Designing an antibody against human beta-nerve growth factor

How does an antibody grip a surface where oily side chains lie among charged ones? This site on human beta-nerve growth factor poses that problem: its strands display aromatic and aliphatic groups, with lysine, arginine and aspartate close by. Every structure and every effect on binding described here is a computational prediction, not a measurement.

Target sequence: SSSHPIFHRGEFSVCDSVSVWVGDKTTATDIKGKEVMVLGEVNINNSVFKQYFFETKCRDPNPVDSGCRGIDSKHWNSYCTTTHTFVKALTMDGKQAAWRFIRIDTACVCVLSRKAVRRA

Starting antibody Fv: VH: QVQLVQSGAEVKKPGASVKVSCKASGYNFLASFMNWVRQATGQGLEWMGWMLIAIGITGYAQKFQGRVTMTRNTSISTAYMELSSLRSEDTAVYYCARQELSRNLHDNPGMDVWGQGTTVTVSS VL: QSVLTQPPSVSAAPGQKVTISCSGSSSNIGLNDVYWYQQLPGTAPKLLIYSNNKRASGIPDRFSGSKSGTSATLGITGLQTGDEADYYCGTLDEALGGARVFGGGTKLTVL

The two are predicted to dock like this:
Amino acid sequence: SSSHPIFHRGEFSVCDSVSVWVGDKTTATDIKGKEVMVLGEVNINNSVFKQYFFETKCRDPNPVDSGCRGIDSKHWNSYCTTTHTFVKALTMDGKQAAWRFIRIDTACVCVLSRKAVRRA
Amino acid sequence: QVQLVQSGAEVKKPGASVKVSCKASGYNFLASFMNWVRQATGQGLEWMGWMLIAIGITGYAQKFQGRVTMTRNTSISTAYMELSSLRSEDTAVYYCARQELSRNLHDNPGMDVWGQGTTVTVSS
Amino acid sequence: QSVLTQPPSVSAAPGQKVTISCSGSSSNIGLNDVYWYQQLPGTAPKLLIYSNNKRASGIPDRFSGSKSGTSATLGITGLQTGDEADYYCGTLDEALGGARVFGGGTKLTVL
């Protein structure tokens, strides 16, 4: 047999993520927090020049009812959140073209905070 | 043979404009950026701006914003840089320099082909 | 005063090695690739190194580049009298809206 599902007995993701190649981005936030236009496709003869970004984000902020999977909900509040990174893109700010770093979704991570301790 | 050939030397008075041409040959002019860089006598390189040739969009260095205009004529594979309101400080050699447009836009090749330079002298 | 800092001059004998430094900041070298250009007397600049450490076409392997943090270095081994030139580093600067910036240049003298 050529393959079977990868089985990770005893290993589960704390947060579920989804990854996608984004090829239709038109706007983004740059490293300074400013909204810029992202240059779309440029057709040159029979070739297409286009910008693609590999983005990973959370599927669900609460994969289980109490938040992140596998967290002791008695002592912790938890939820999954998307984090960001910066990648270089050809952008426009008005009529001004430049290569700028833009924010893209890069991972899904669990965030914890401690629940209040109650005294009986 | 990839080459960039620029127009000849210019002598201008303060307040005038100059337009330098840069004719490309031996490569796909549309699949490139054209940069303009100047150098005063005995000084370093100073980037003025660039154009993505295929669609004519430009980016200018802040110092030259409002005084520089970059254009092109794709039918004759020629880029132009016009600098207005000339001052004596604008006396320099002006270069055009090609940067190829990579299919992977995260690859950022350098300015690999340069014109021979155009001397612009601004004097009263 | 250049955004990127290079020593104004360096010198070494034929056959020796020299390094040329380029010091920048987190908004330029810290984020972006570094390029190196050679300008022989009376000529246009010529690309030596792109993407920090990759040699341009036709550049011999005695030219090398590296980048660490906010600084970059051009190395030249086996110096020849024909290497006597001005050398410029360049990169993009996010604080200047993605503008291209150069170092002030380093004059290499081969003695």

Numbering runs sequentially along each chain. Each round edits the reference, the best design so far, beginning with this Fv.

Problem. Light-chain Asn32 hydrogen-bonds to target Lys88. Does Asn32 to Asp leave the predicted affinity intact?

Solution. It does more: predicted affinity increases, and this design becomes the reference. Asp32 forms a salt bridge with Lys88 and rests against target Phe101, while heavy-chain Asn104 gains a hydrogen bond to the backbone of target Tyr52. A carboxylate suits a neighboring lysine, but the gain may owe as much to the new packing as to charge.

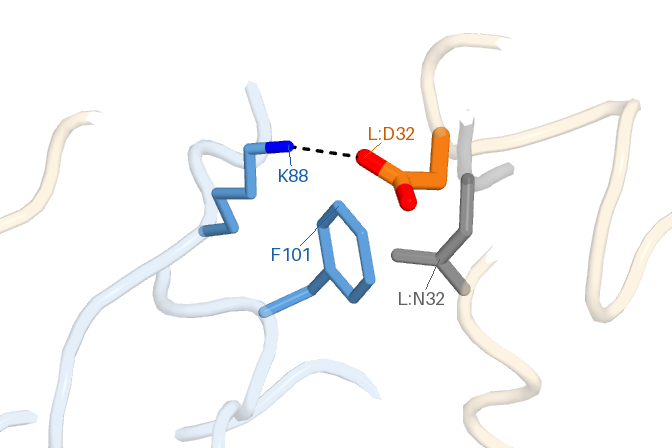
Light-chain Asn32 to Asp beside target Lys88 and Phe101, with the old side chain gray, the new one orange and target residues blue. In every panel, a dashed line is a polar contact in that particular model; the discussion ignores those that don't recur across predictions.

Problem. Light-chain Leu92 lies against target Trp99. Can we order Leu92 to Lys without worrying about losing binding?

Solution. No, binding is predicted to drop, so leucine stays. Lys92 still reaches Trp99, but it brings a positive charge close to target Lys88. Repulsion between the lysines is the likely cost.

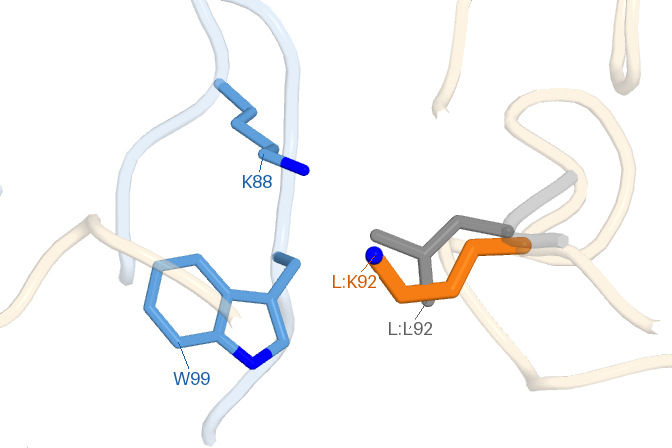
Light-chain Leu92 to Lys, with target Lys88 and Trp99.

Problem. Heavy-chain Asp107 grazes target Trp99, and heavy-chain Asn108 sits against target Lys88. Would a variant with Asp107 to Gln and Asn108 to Pro be preferred over the reference?

Solution. No, neither design is predicted to bind better, and the reference stands. Gln107 finds no lasting contact, and Pro108 only brushes Lys88. The original side chains apparently contribute little that is essential.

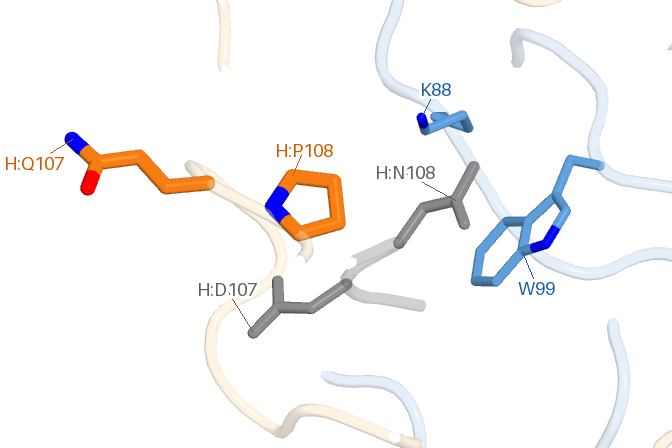
Heavy-chain Asp107 to Gln and Asn108 to Pro, with target Lys88 and Trp99.

Problem. Heavy-chain Ala31, in CDR-H1, only just reaches target Ile44. In which direction does Ala31 to Ile push binding?

Solution. Nowhere; predicted binding stays put, and alanine remains. The larger side chain meets target Ile44 and Phe49, a reasonable hydrophobic match, but heavy-chain Ile57 loses target Leu39. The edit may simply trade packing in one place for packing in another.

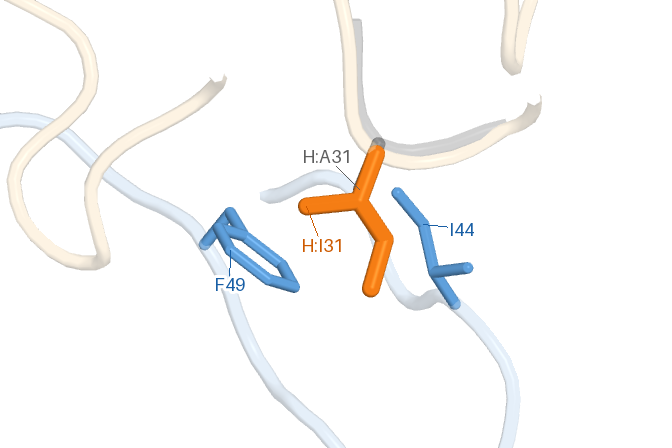
Heavy-chain Ala31 to Ile, with target Ile44 and Phe49.

Problem. Heavy-chain Thr58 shares a backbone-to-backbone hydrogen bond with target Ala97, while heavy-chain Asp107 skims target Trp99. Assume Thr58 to Pro and Asp107 to Trp are introduced. Is binding predicted to drop?

Solution. No, it is predicted to stay level, and neither edit is carried forward. Pro58 keeps the backbone bond, presumably through its carbonyl, since proline has no amide hydrogen to donate. Trp107, for all its bulk, still only skims Trp99, which may explain why so little changes.

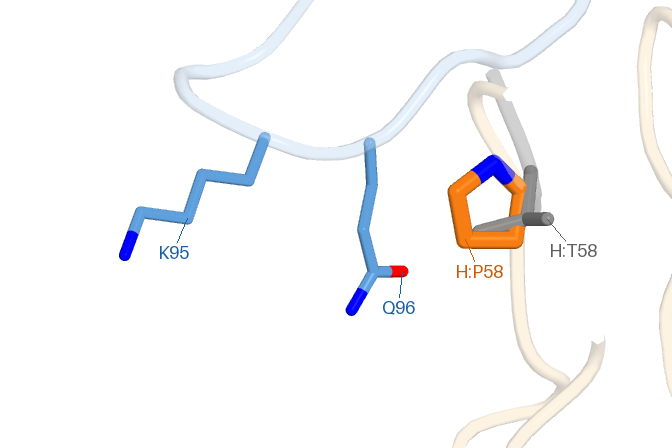
Heavy-chain Thr58 to Pro, with target Lys95 and Gln96.

Problem. Heavy-chain Ala54, in CDR-H2, rests on target Ile44. Is binding impaired by Ala54 to Leu?

Solution. Yes, modelled binding is impaired, and the edit is dropped. Leu54 still touches Ile44, and heavy-chain Ile55 joins it, but heavy-chain Leu30 loses that residue and heavy-chain Ile57 loses target Leu39. The extra bulk plausibly disturbs a fit that alanine already satisfies.

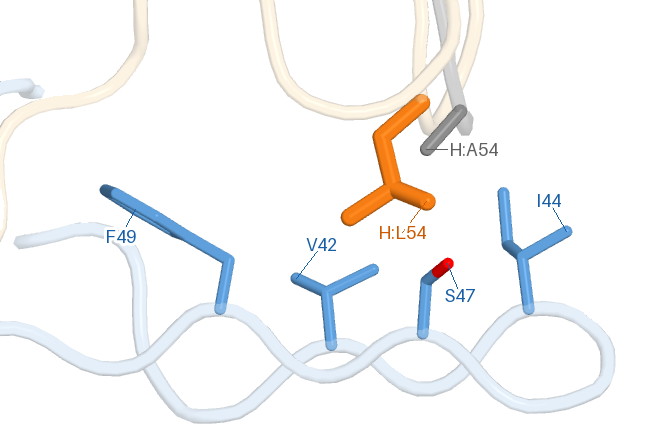
Heavy-chain Ala54 to Leu, with target Val42, Ile44, Ser47 and Phe49.

Problem. Light-chain Gly98, in CDR-L3, makes glancing contact with target Trp99. Does Gly98 to Phe leave affinity intact?

Solution. No, predicted affinity drops, so glycine stays. The new ring lies against target Trp99 and Arg100, yet heavy-chain Ile55 and Ile57 lose target Val42 and Leu39, respectively. Accommodating the ring may shift the antibody, or the loop may need glycine's backbone freedom.

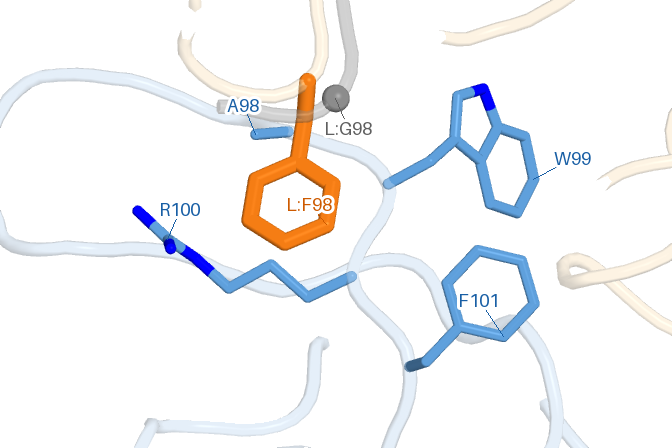
Light-chain Gly98 to Phe, with target Ala98, Trp99, Arg100 and Phe101.

Problem. Light-chain Glu94 touches target Ile31 and Phe101 and lies near target Asp30, another acid. Light-chain Gly97 brushes target Ala98, Trp99 and Arg100. Can we order Glu94 to Gln with Gly97 to Asp without fear of losing binding?

Solution. Yes, binding is expected to improve slightly, and both edits enter the reference. Gln94 keeps the packing, extends it to Arg100, and hydrogen-bonds to the backbone of Trp99 and Phe101. Asp97 forms salt bridges with target Lys32 and Arg100, although it sits near target Asp93. In effect, the loop's negative charge moves toward basic partners. That probably helps, but this round cannot divide the credit between the edits.

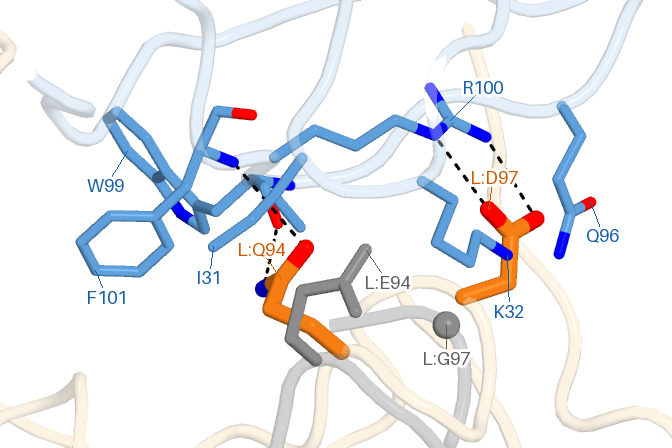
Light-chain Glu94 to Gln and Gly97 to Asp, with target Ile31, Lys32, Gln96, Trp99, Arg100 and Phe101.

Problem. Heavy-chain His106, in CDR-H3, lightly touches target Gln51, Tyr52, Phe53 and Lys88. Would the His106 to Ser variant be preferred for engaging the target?

Solution. No, the predictions put it level with the reference, which stands. Ser106 settles against Gln51 and hydrogen-bonds to it through its own backbone. Elsewhere, light-chain Asp33 gains a salt bridge to target Lys88 as light-chain Asp97 loses its bridge to target Lys32, so the changes may cancel.

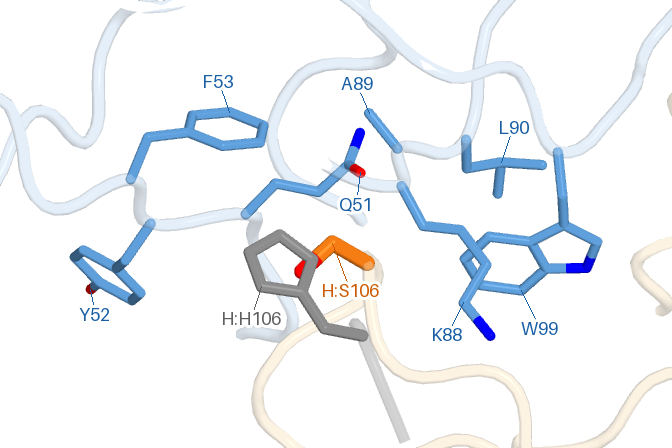
Heavy-chain His106 to Ser, with target residues including Gln51, Tyr52, Phe53 and Lys88.

Problem. In the current reference, heavy-chain Asn108 only grazes target Lys88 and Trp99. Which way does Asn108 to Pro, on its own, push binding?

Solution. Neither way; computed binding holds about level, and asparagine stays. Pro108 remains at the fringe of Lys88. Together with the earlier paired edit, this suggests a peripheral position that tolerates a constrained backbone.

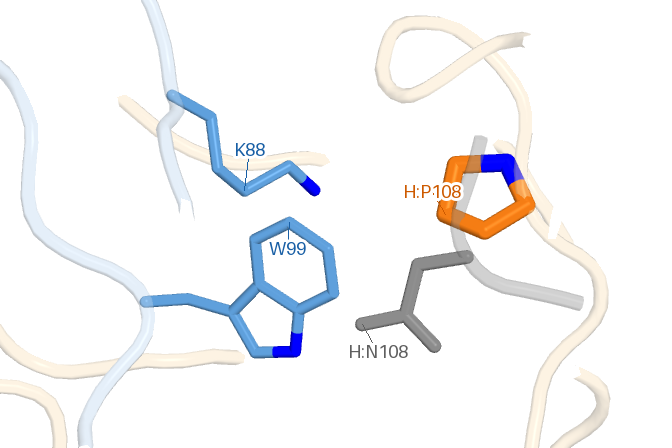
Heavy-chain Asn108 to Pro, with target Lys88 and Trp99.

Problem. Heavy-chain Ile57 lies against target Leu39, Met92 and Ala97. Suppose Ile57 to Ala is introduced. Is binding predicted to fall?

Solution. No, it is predicted to stay about the same, and the reference is unchanged. Ala57 retains only Met92, but heavy-chain Arg103 now reaches target Ser47 and Phe49, and heavy-chain Leu105 shifts onto target Trp99. These adjustments may compensate, or isoleucine's packing may be worth less than it looks.

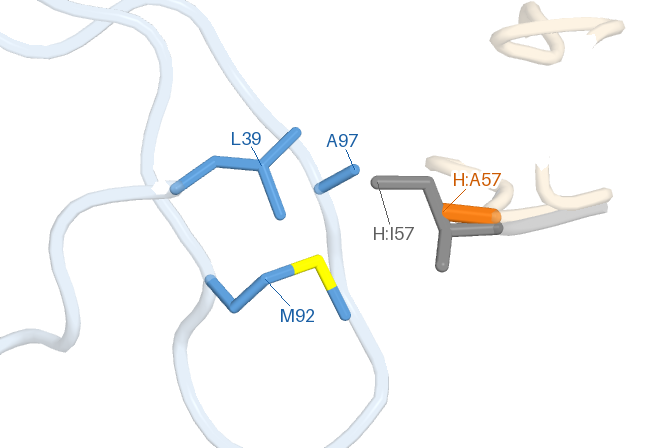
Heavy-chain Ile57 to Ala, with target Leu39, Met92 and Ala97.

Problem. Heavy-chain His106 still makes only faint contact with target Gln51, Tyr52, Phe53 and Lys88. Is binding impaired by His106 to Glu?

Solution. Not at all; predicted binding is slightly enhanced, and the edit joins the reference. Glu106 has no persistent partner on the target, so its contacts do not explain the gain. Heavy-chain Leu105 moves onto target Trp99, but it also does so in rounds that bring no benefit. Longer-range attraction to the target's lysines is one possibility.

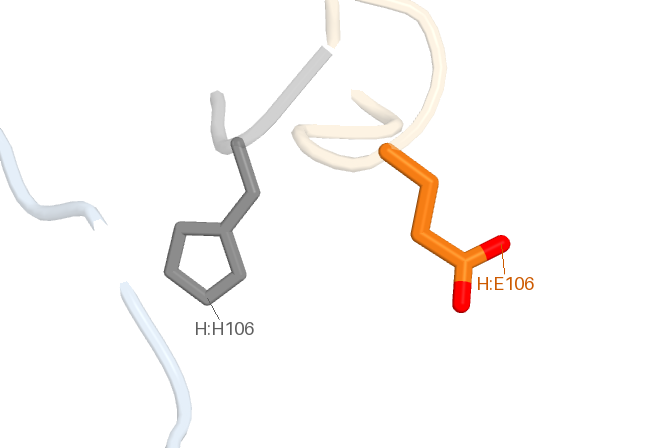
Heavy-chain His106 to Glu, with the old binder laid onto the new pose and no target residue near enough to draw.

Problem. Light-chain Asp32 forms a salt bridge with target Lys88 and touches target Phe101. Does Asp32 to Ala leave affinity intact?

Solution. Yes, predicted affinity is intact, though with no gain the reference keeps aspartate. Ala32 gives up the salt bridge and retains Phe101, while the backbone of heavy-chain Leu105 picks up a hydrogen bond to Lys88. The bridge thus appears dispensable in this background, perhaps because the lysine finds another partner, or because the packing shared by aspartate and alanine matters more.

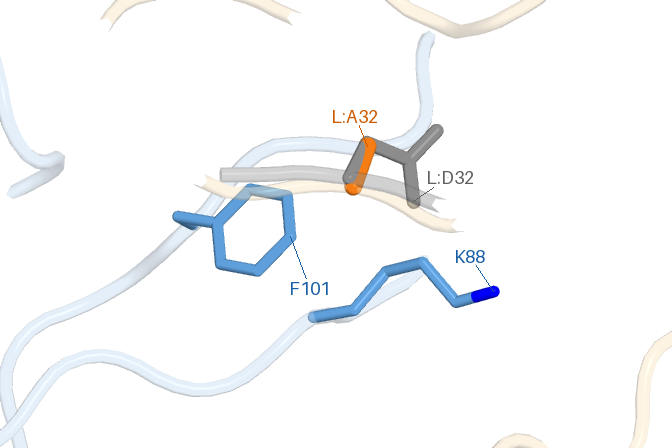
Light-chain Asp32 to Ala, with target Lys88 and Phe101.

Problem. Light-chain Gln94 fits against target Ile31, Arg100 and Phe101 and hydrogen-bonds to the backbone of target Trp99 and Phe101. Can we order Gln94 to Trp without putting binding at risk?

Solution. No, binding is expected to drop, and glutamine stays. Trp94 contacts target Ile31, Lys32 and Phe101, but the backbone hydrogen bonds disappear, and light-chain Leu31 loses target Ile31. A larger nonpolar surface seems a poor substitute for a well-placed amide.

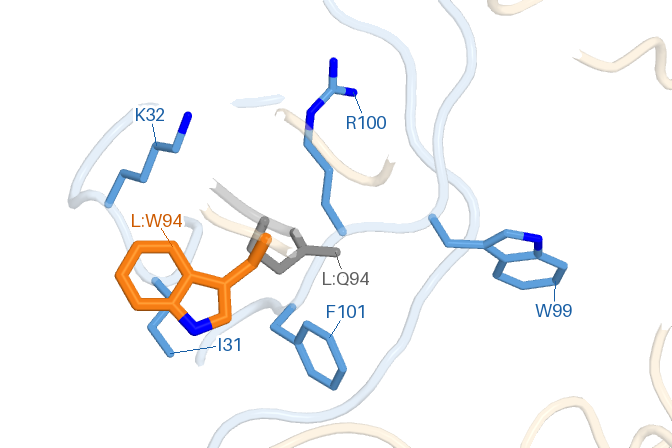
Light-chain Gln94 to Trp, with target Ile31, Lys32, Trp99, Arg100 and Phe101.

The best design overall carries light-chain Asn32 to Asp, Glu94 to Gln and Gly97 to Asp, together with heavy-chain His106 to Glu. It is predicted to bind far better than the start, and its interface is modelled with confidence.

Final sequence: VH: QVQLVQSGAEVKKPGASVKVSCKASGYNFLASFMNWVRQATGQGLEWMGWMLIAIGITGYAQKFQGRVTMTRNTSISTAYMELSSLRSEDTAVYYCARQELSRNLEDNPGMDVWGQGTTVTVSS VL: QSVLTQPPSVSAAPGQKVTISCSGSSSNIGLDDVYWYQQLPGTAPKLLIYSNNKRASGIPDRFSGSKSGTSATLGITGLQTGDEADYYCGTLDQALDGARVFGGGTKLTVL

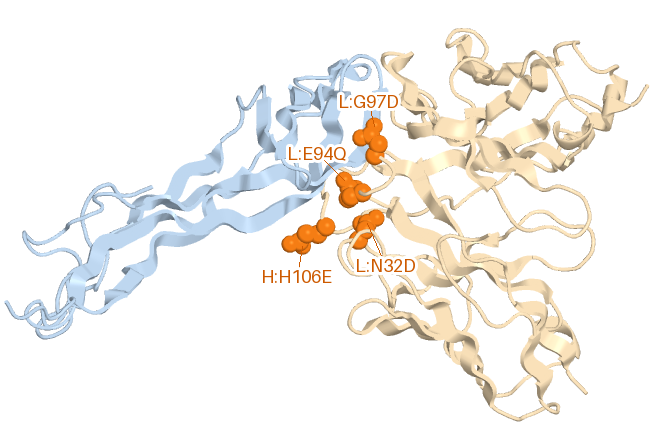
The whole final complex, with the target pale blue, the binder pale orange and the side chains that differ from the start as orange spheres.

What, then, does this target want? The predictions favor a hydrophobic center, with heavy-chain Phe33 and Trp50 covering target Leu90 and Trp99, and heavy-chain Leu105 and light-chain Leu92 also meeting that tryptophan. Around it, heavy-chain Ile55 and Leu101 and light-chain Leu31 extend the packing, while the backbones of heavy-chain Thr58 and Tyr60 hydrogen-bond to target Ala97 and Gln96. Most of these positions go unedited, so their importance is inferred from the modelled structure.

On the light chain, the predictions favor a small residue at 32 that touches target Phe101, with or without a charge, and glutamine at 94 bonding to the target backbone, paired with aspartate at 97 facing target Arg100. On the heavy chain, they slightly favor glutamate at 106 and tolerate the edits tried at 31, 57, 58, 107 and 108. They disfavor a positive charge at light-chain 92, beside target Lys88, and added bulk at heavy-chain 54 or light-chain 94 and 98, even where the larger side chain finds something new to touch.